A protein surface that mixes charged and oily side chains poses an awkward problem: a binder has to cover the hydrocarbon without stranding the neighboring charges away from water. The site considered here, on a DUF3263 domain-containing protein from Actinomycetes, was such a surface. It was mostly helical, with aspartate, glutamate and arginine lying among leucine, alanine and valine. The binder was a nanobody, varied one substitution at a time, and each variant was compared with the running best. All the structures and binding outcomes described here were predicted by a computer model, and none was measured.

Target sequence: MAELTDRDRAVLELESRGWRTAGAKEQAIRQELGISATRYYQLLGALLDRPEALAHAPVLVNRLRRVRQSRRDARQ

Starting nanobody sequence: QLQLVESGGGLVQAGGSMRLSCAASGTIFGYWVGWHRQAPGKQRELVAKILLSIIEYDDSVKGRFTISRDNTKNTVYLQMNSLKVEDTAVYYCAARNVFEGDEIYWGQGTQVTVSS

Residues are numbered sequentially along each chain, without an antibody numbering scheme. The starting design reached the target with all three binding loops, CDR1, CDR2 and CDR3, and served as the first running best.

The first step, E to Y at position 56 in CDR2, was predicted to be strongly deleterious. The glutamate had formed a salt bridge with the target's R9, and with tyrosine there the nanobody could not be placed reliably on the target. Removing the arginine's negative partner was a plausible cause.

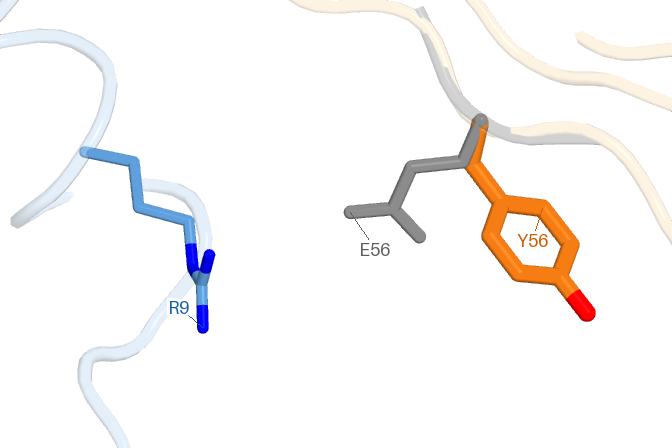
E to Y at position 56 beside the target's R9, with the old side chain gray, the new one orange and target residues blue, as in all the close-ups. In every panel, a dashed line is a polar contact in that particular model; only those that persist from model to model count as bonds in the text.

Changing S to G at position 53, also in CDR2, was deleterious in the prediction. The serine had rested against the target's E13 and hydrogen-bonded to it. Glycine has no side chain to do either job, though the modelled complex was too uncertain to show what happened instead.

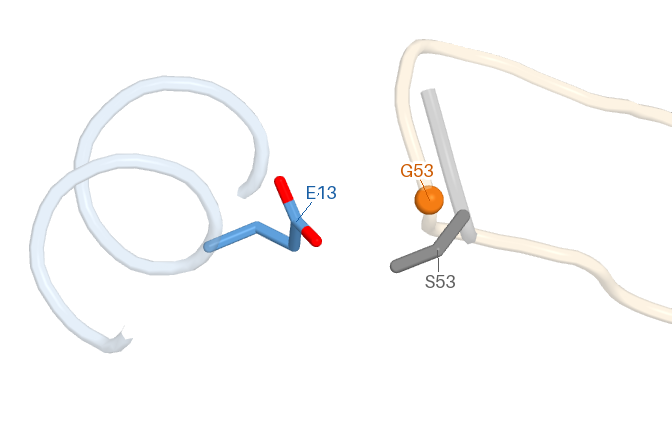
S to G at position 53, with the target's E13.

In CDR3, V to A at position 98 was predicted to be highly deleterious. The valine had lain against the target's D6 and R7, and the alanine variant gave no dependable binding geometry. Even charged residues offer carbon atoms to pack against, and alanine may have been too short to reach them.

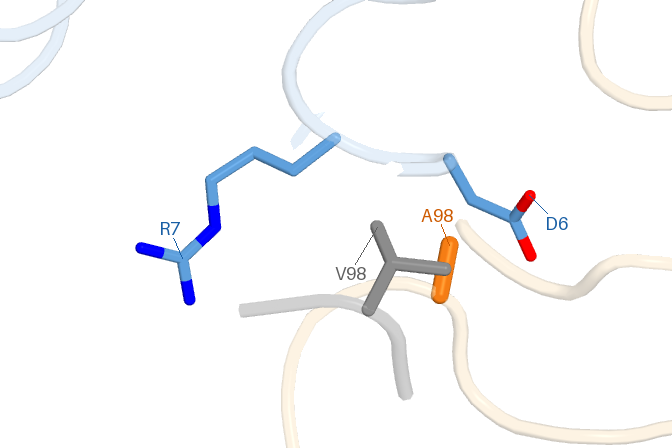
V to A at position 98, near the target's D6 and R7.

Next came G to M at position 30 in CDR1, with a strongly deleterious predicted effect. The glycine's backbone had hydrogen-bonded to the backbone of the target's E32. Such a close approach probably left little room for methionine, but there was no trustworthy model of the variant to confirm it.

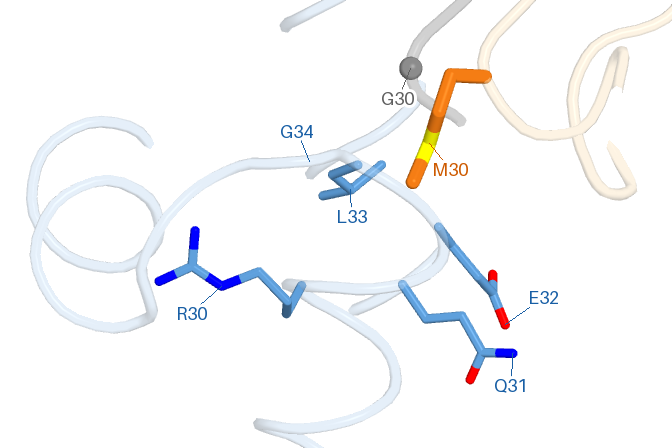
G to M at position 30, alongside target residues R30 through G34.

The substitution of S to R at position 53 was predicted to be beneficial. Arginine gave up the serine's hydrogen bond to the target's E13 but still lay against that residue, and it also reached the target's R17. Next door, the binder's L52 traded contact with E32 for contact with L14. The broader packing apparently outweighed the cost of bringing two positive side chains close together, and R53 was carried forward.

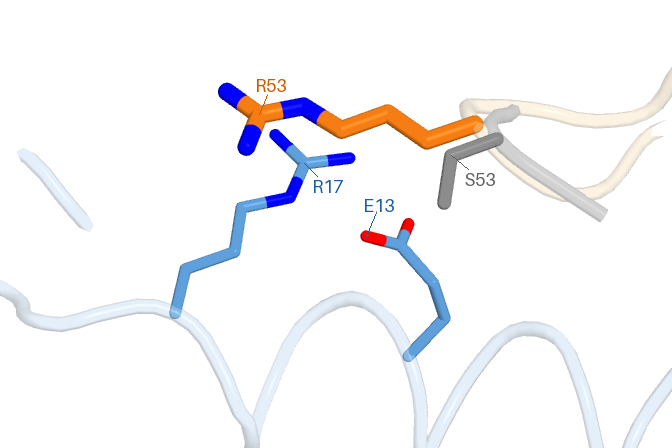
S to R at position 53, with the target's E13 and R17.

On this new running best, W to Y at position 32 in CDR1 was predicted to be deleterious. Tryptophan had both touched the target's D6 and hydrogen-bonded to it. Tyrosine stayed in contact with D6 but made its hydrogen bond to the target's R9, suggesting that the aspartate was the more useful polar partner for this position.

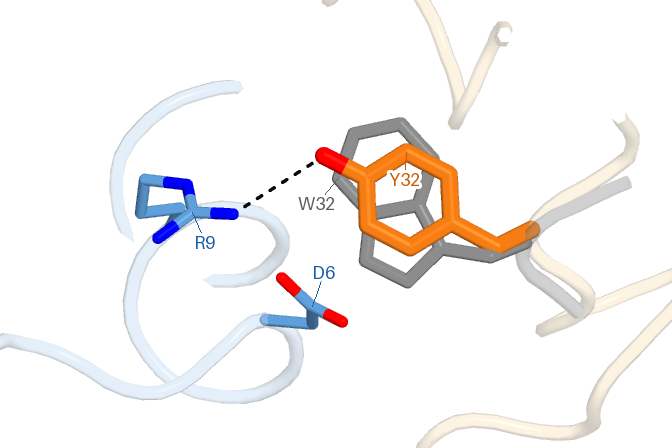
W to Y at position 32, near the target's D6 and R9.

A strongly deleterious prediction followed for G to Y at position 30. The tyrosine spread over the target's E32, L33 and G34, but the backbone hydrogen bond to E32 disappeared. Other binder residues shifted too: L52 moved from L14 back to E32, and F99 gained contact with V11 while losing a backbone hydrogen bond to R39. The added surface seemed a poor trade for the close fit of the backbones.

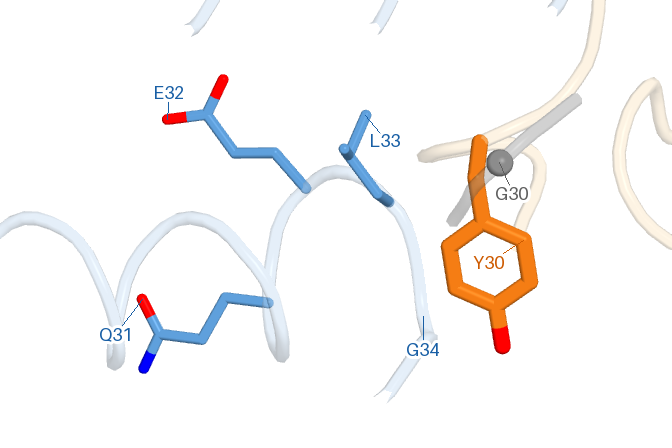
G to Y at position 30, alongside target residues Q31 through G34.

Going from E to W at position 56 was predicted to be deleterious. The salt bridge to the target's R9 was gone, and tryptophan found no lasting contact in its place. Aromatic rings can stack against arginine, but neither of those tried here appeared to make up for the carboxylate.

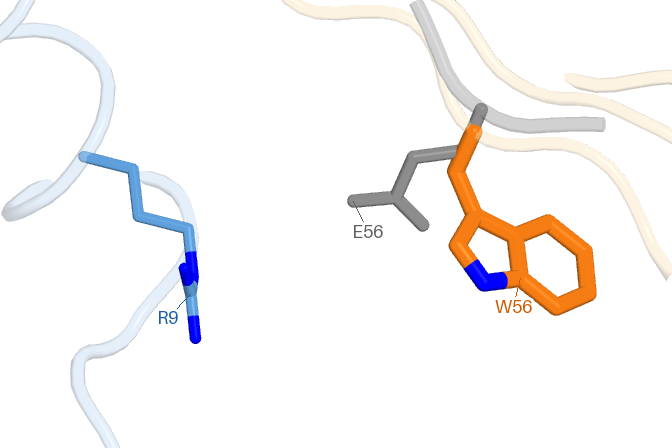
E to W at position 56, beside the target's R9.

For L to K at position 52 in CDR2, the predicted effect was severely deleterious. Leucine had nestled among the target's A10, E13, L14 and L33, a largely nonpolar group. The lysine variant had no well-defined placement, possibly because burying a charge there would have cost too much, even with E13 nearby.

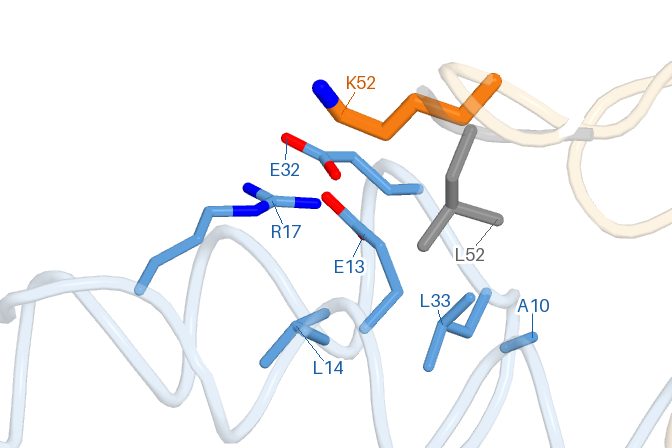
L to K at position 52, with the target's A10, E13, L14, R17, E32 and L33.

At the same spot, L to N at position 52 was also predicted to be strongly deleterious. Asparagine abandoned the leucine's contacts, instead touching the target's E32 and hydrogen-bonding to its backbone. The binder's F99 also lost its backbone hydrogen bond to R39. Asparagine is fairly close to leucine in shape, so polarity was the likelier problem.

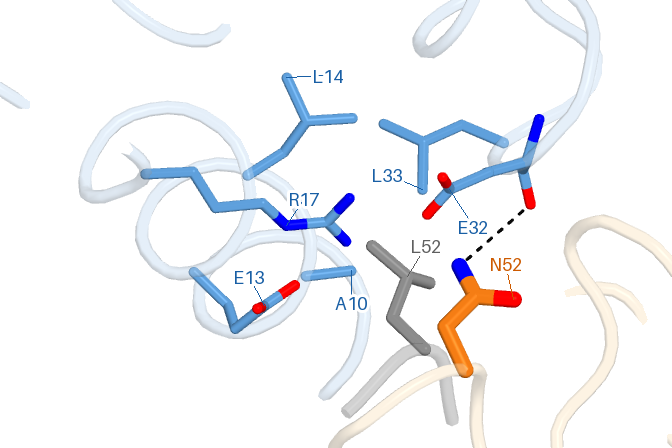
L to N at position 52, among the target's A10, E13, L14, R17, E32 and L33.

The step from I to V at position 54 in CDR2 came out as highly deleterious in the prediction. Isoleucine had leaned on the target's R9 and E13, whereas the valine variant could not be positioned with confidence. The two side chains differ by a single carbon, and the contacts did not explain so large an effect.

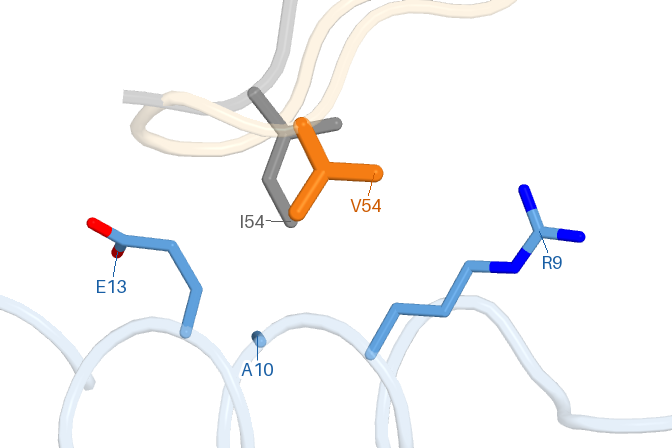
I to V at position 54, near the target's R9, A10 and E13.

Back in CDR1, F to H at position 29 was predicted to be neutral. Phenylalanine had touched the target's Q31 and E32, while histidine kept only Q31 and added a hydrogen bond to its backbone. The gain and the loss may have roughly cancelled, and the running best stayed as it was.

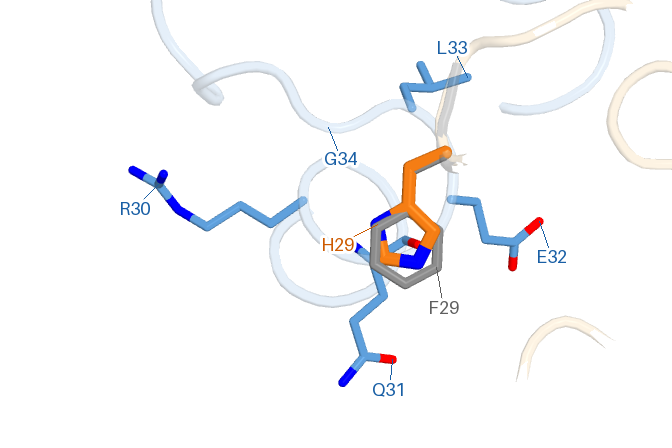
F to H at position 29, alongside target residues R30 through G34.

Substituting F to A at position 29 had a beneficial predicted effect. Alanine let go of the target's Q31 but still touched E32, and the binder's neighboring G30 gained a backbone hydrogen bond to the backbone of L33. Removing the ring may have let the loop settle more snugly, so that the benefit arose one residue away. A29 joined R53 in the running best.

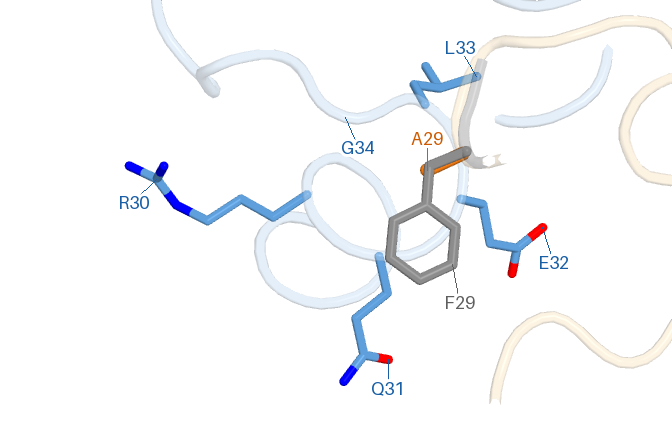
F to A at position 29, with target residues R30 through G34.

With that alanine in place, G to D at position 30 was predicted to be strongly deleterious. Glycine had been bonding to the backbones of the target's E32 and L33, and aspartate left no credible bound arrangement. Repulsion from E32 could have contributed, but the similar results with methionine and tyrosine pointed to a lack of room, or to a backbone shape that favors glycine.

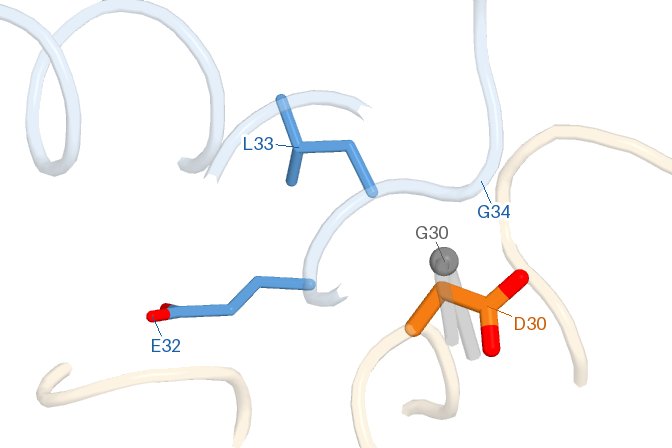
G to D at position 30, near the target's E32, L33 and G34.

The prediction for W to K at position 32 was beneficial. By this stage the tryptophan was only grazing the target's D6, whereas lysine lay against it and formed a salt bridge. The surroundings of the target's R9 changed as well: it lost its salt bridge with the binder's E56, but was no longer close to the like charge of the binder's K49. Direct pairing with the aspartate was a likely source of the gain, and K32 was kept in the running best.

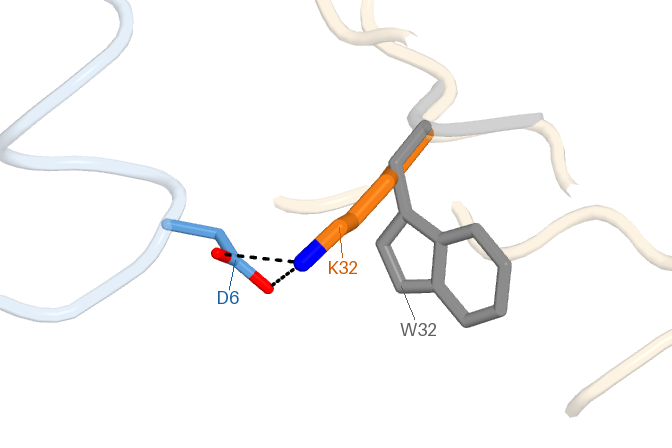
W to K at position 32, beside the target's D6.

Changing L to D at position 52 was predicted to be deleterious. Leucine had covered the target's A10, L14 and L33. Aspartate touched E32 and L33 and formed a salt bridge with R17, but it also sat near the negative charges of E13 and E32. As with lysine and asparagine, the loss of a hydrophobic side chain probably mattered most.

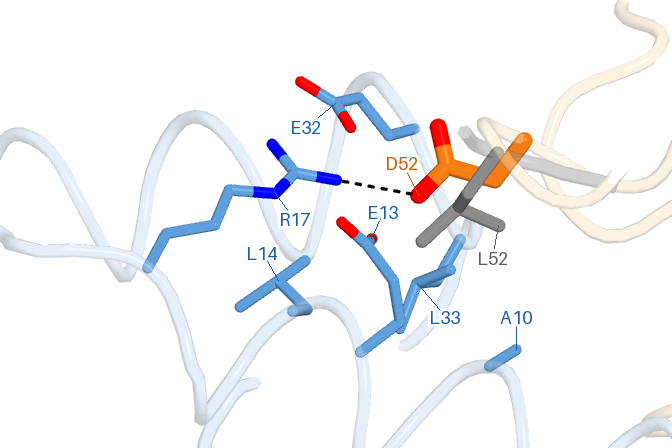
L to D at position 52, with the target's A10, E13, L14, R17, E32 and L33.

In CDR3, R to N at position 96 was neutral in the prediction. Arginine had made a salt bridge with the target's D6, and asparagine made no persistent contact with the target. With the binder's K32 already paired to D6, the arginine may have been dispensable. The running best nevertheless retained R96.

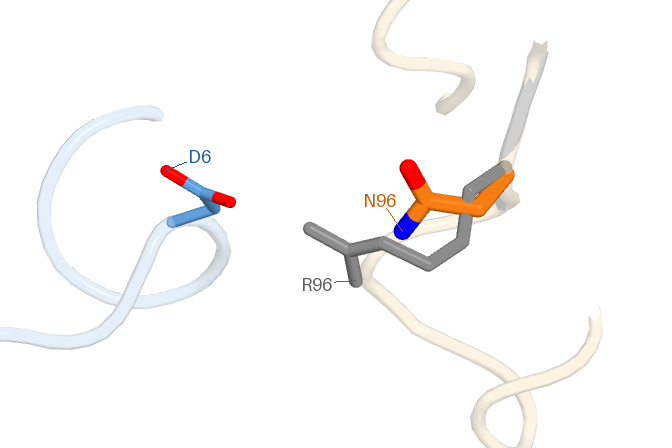
R to N at position 96, near the target's D6.

The substitution of F to Y at position 99 in CDR3 was likewise predicted to be neutral. Phenylalanine had contacted the target's R7, V11, L33, I35 and L43, with a backbone hydrogen bond to R39. Tyrosine kept R7, L33 and I35 and hydrogen-bonded to the backbone of L33, but lost the rest. Elsewhere in the binder, L52 gained contact with E32 and R53 gained a backbone hydrogen bond to E13, while G30 lost its bond to L33. These exchanges seemed to balance, and F99 stayed.

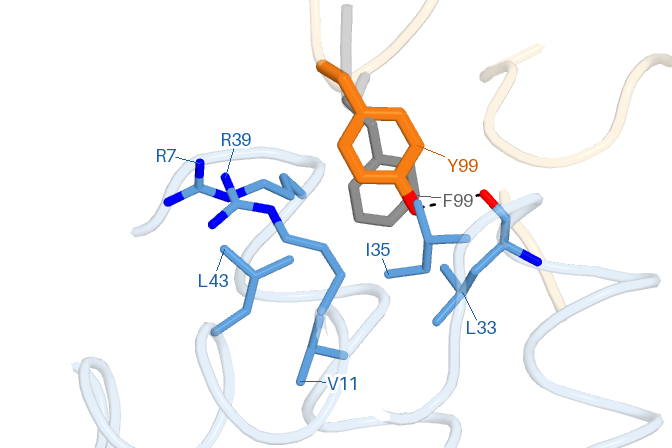
F to Y at position 99, among the target's R7, V11, L33, I35, R39 and L43.

The best design overall combined F to A at position 29, W to K at position 32 and S to R at position 53. Together these were predicted to be strongly beneficial relative to the start, and the interface was modelled with confidence.

Final nanobody sequence: QLQLVESGGGLVQAGGSMRLSCAASGTIAGYKVGWHRQAPGKQRELVAKILLRIIEYDDSVKGRFTISRDNTKNTVYLQMNSLKVEDTAVYYCAARNVFEGDEIYWGQGTQVTVSS

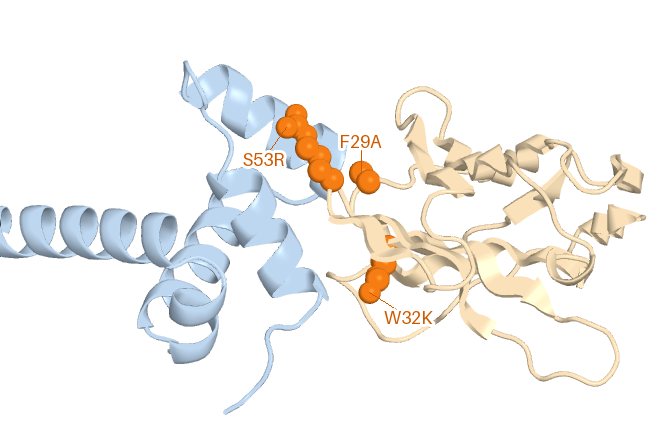
The whole final complex, with the target pale blue, the binder pale orange and the side chains that differ from the start as orange spheres.

Against this target, the predictions favored a binder that met the nonpolar patches with hydrophobic side chains. That meant leucine at position 52 for the target's A10, L14 and L33, and an aromatic ring at position 99 for the area around L33 and I35, where phenylalanine and tyrosine did about equally well. The binder's I54 and V98 packed against charged helical residues, and neither tolerated the shortening that was tried. Its L51 also touched the target, at D6 and A10, but was never varied. In CDR1, the preferred arrangement was a small residue at position 29 and glycine at position 30, whose backbone paired with that of the target's E32 and L33.

Among the charged positions, the predictions favored lysine at position 32 facing the target's D6, and arginine at position 53 lying along E13 and R17. With K32 present, the binder's R96 could give way to asparagine at little predicted cost. Glutamate was preferred over aromatic residues at position 56 while it paired with R9, although that bridge was absent from the final model. The changes to avoid, by these predictions, were adding a side chain at position 30, putting a polar or charged one at position 52, and trimming those at positions 53, 54 and 98.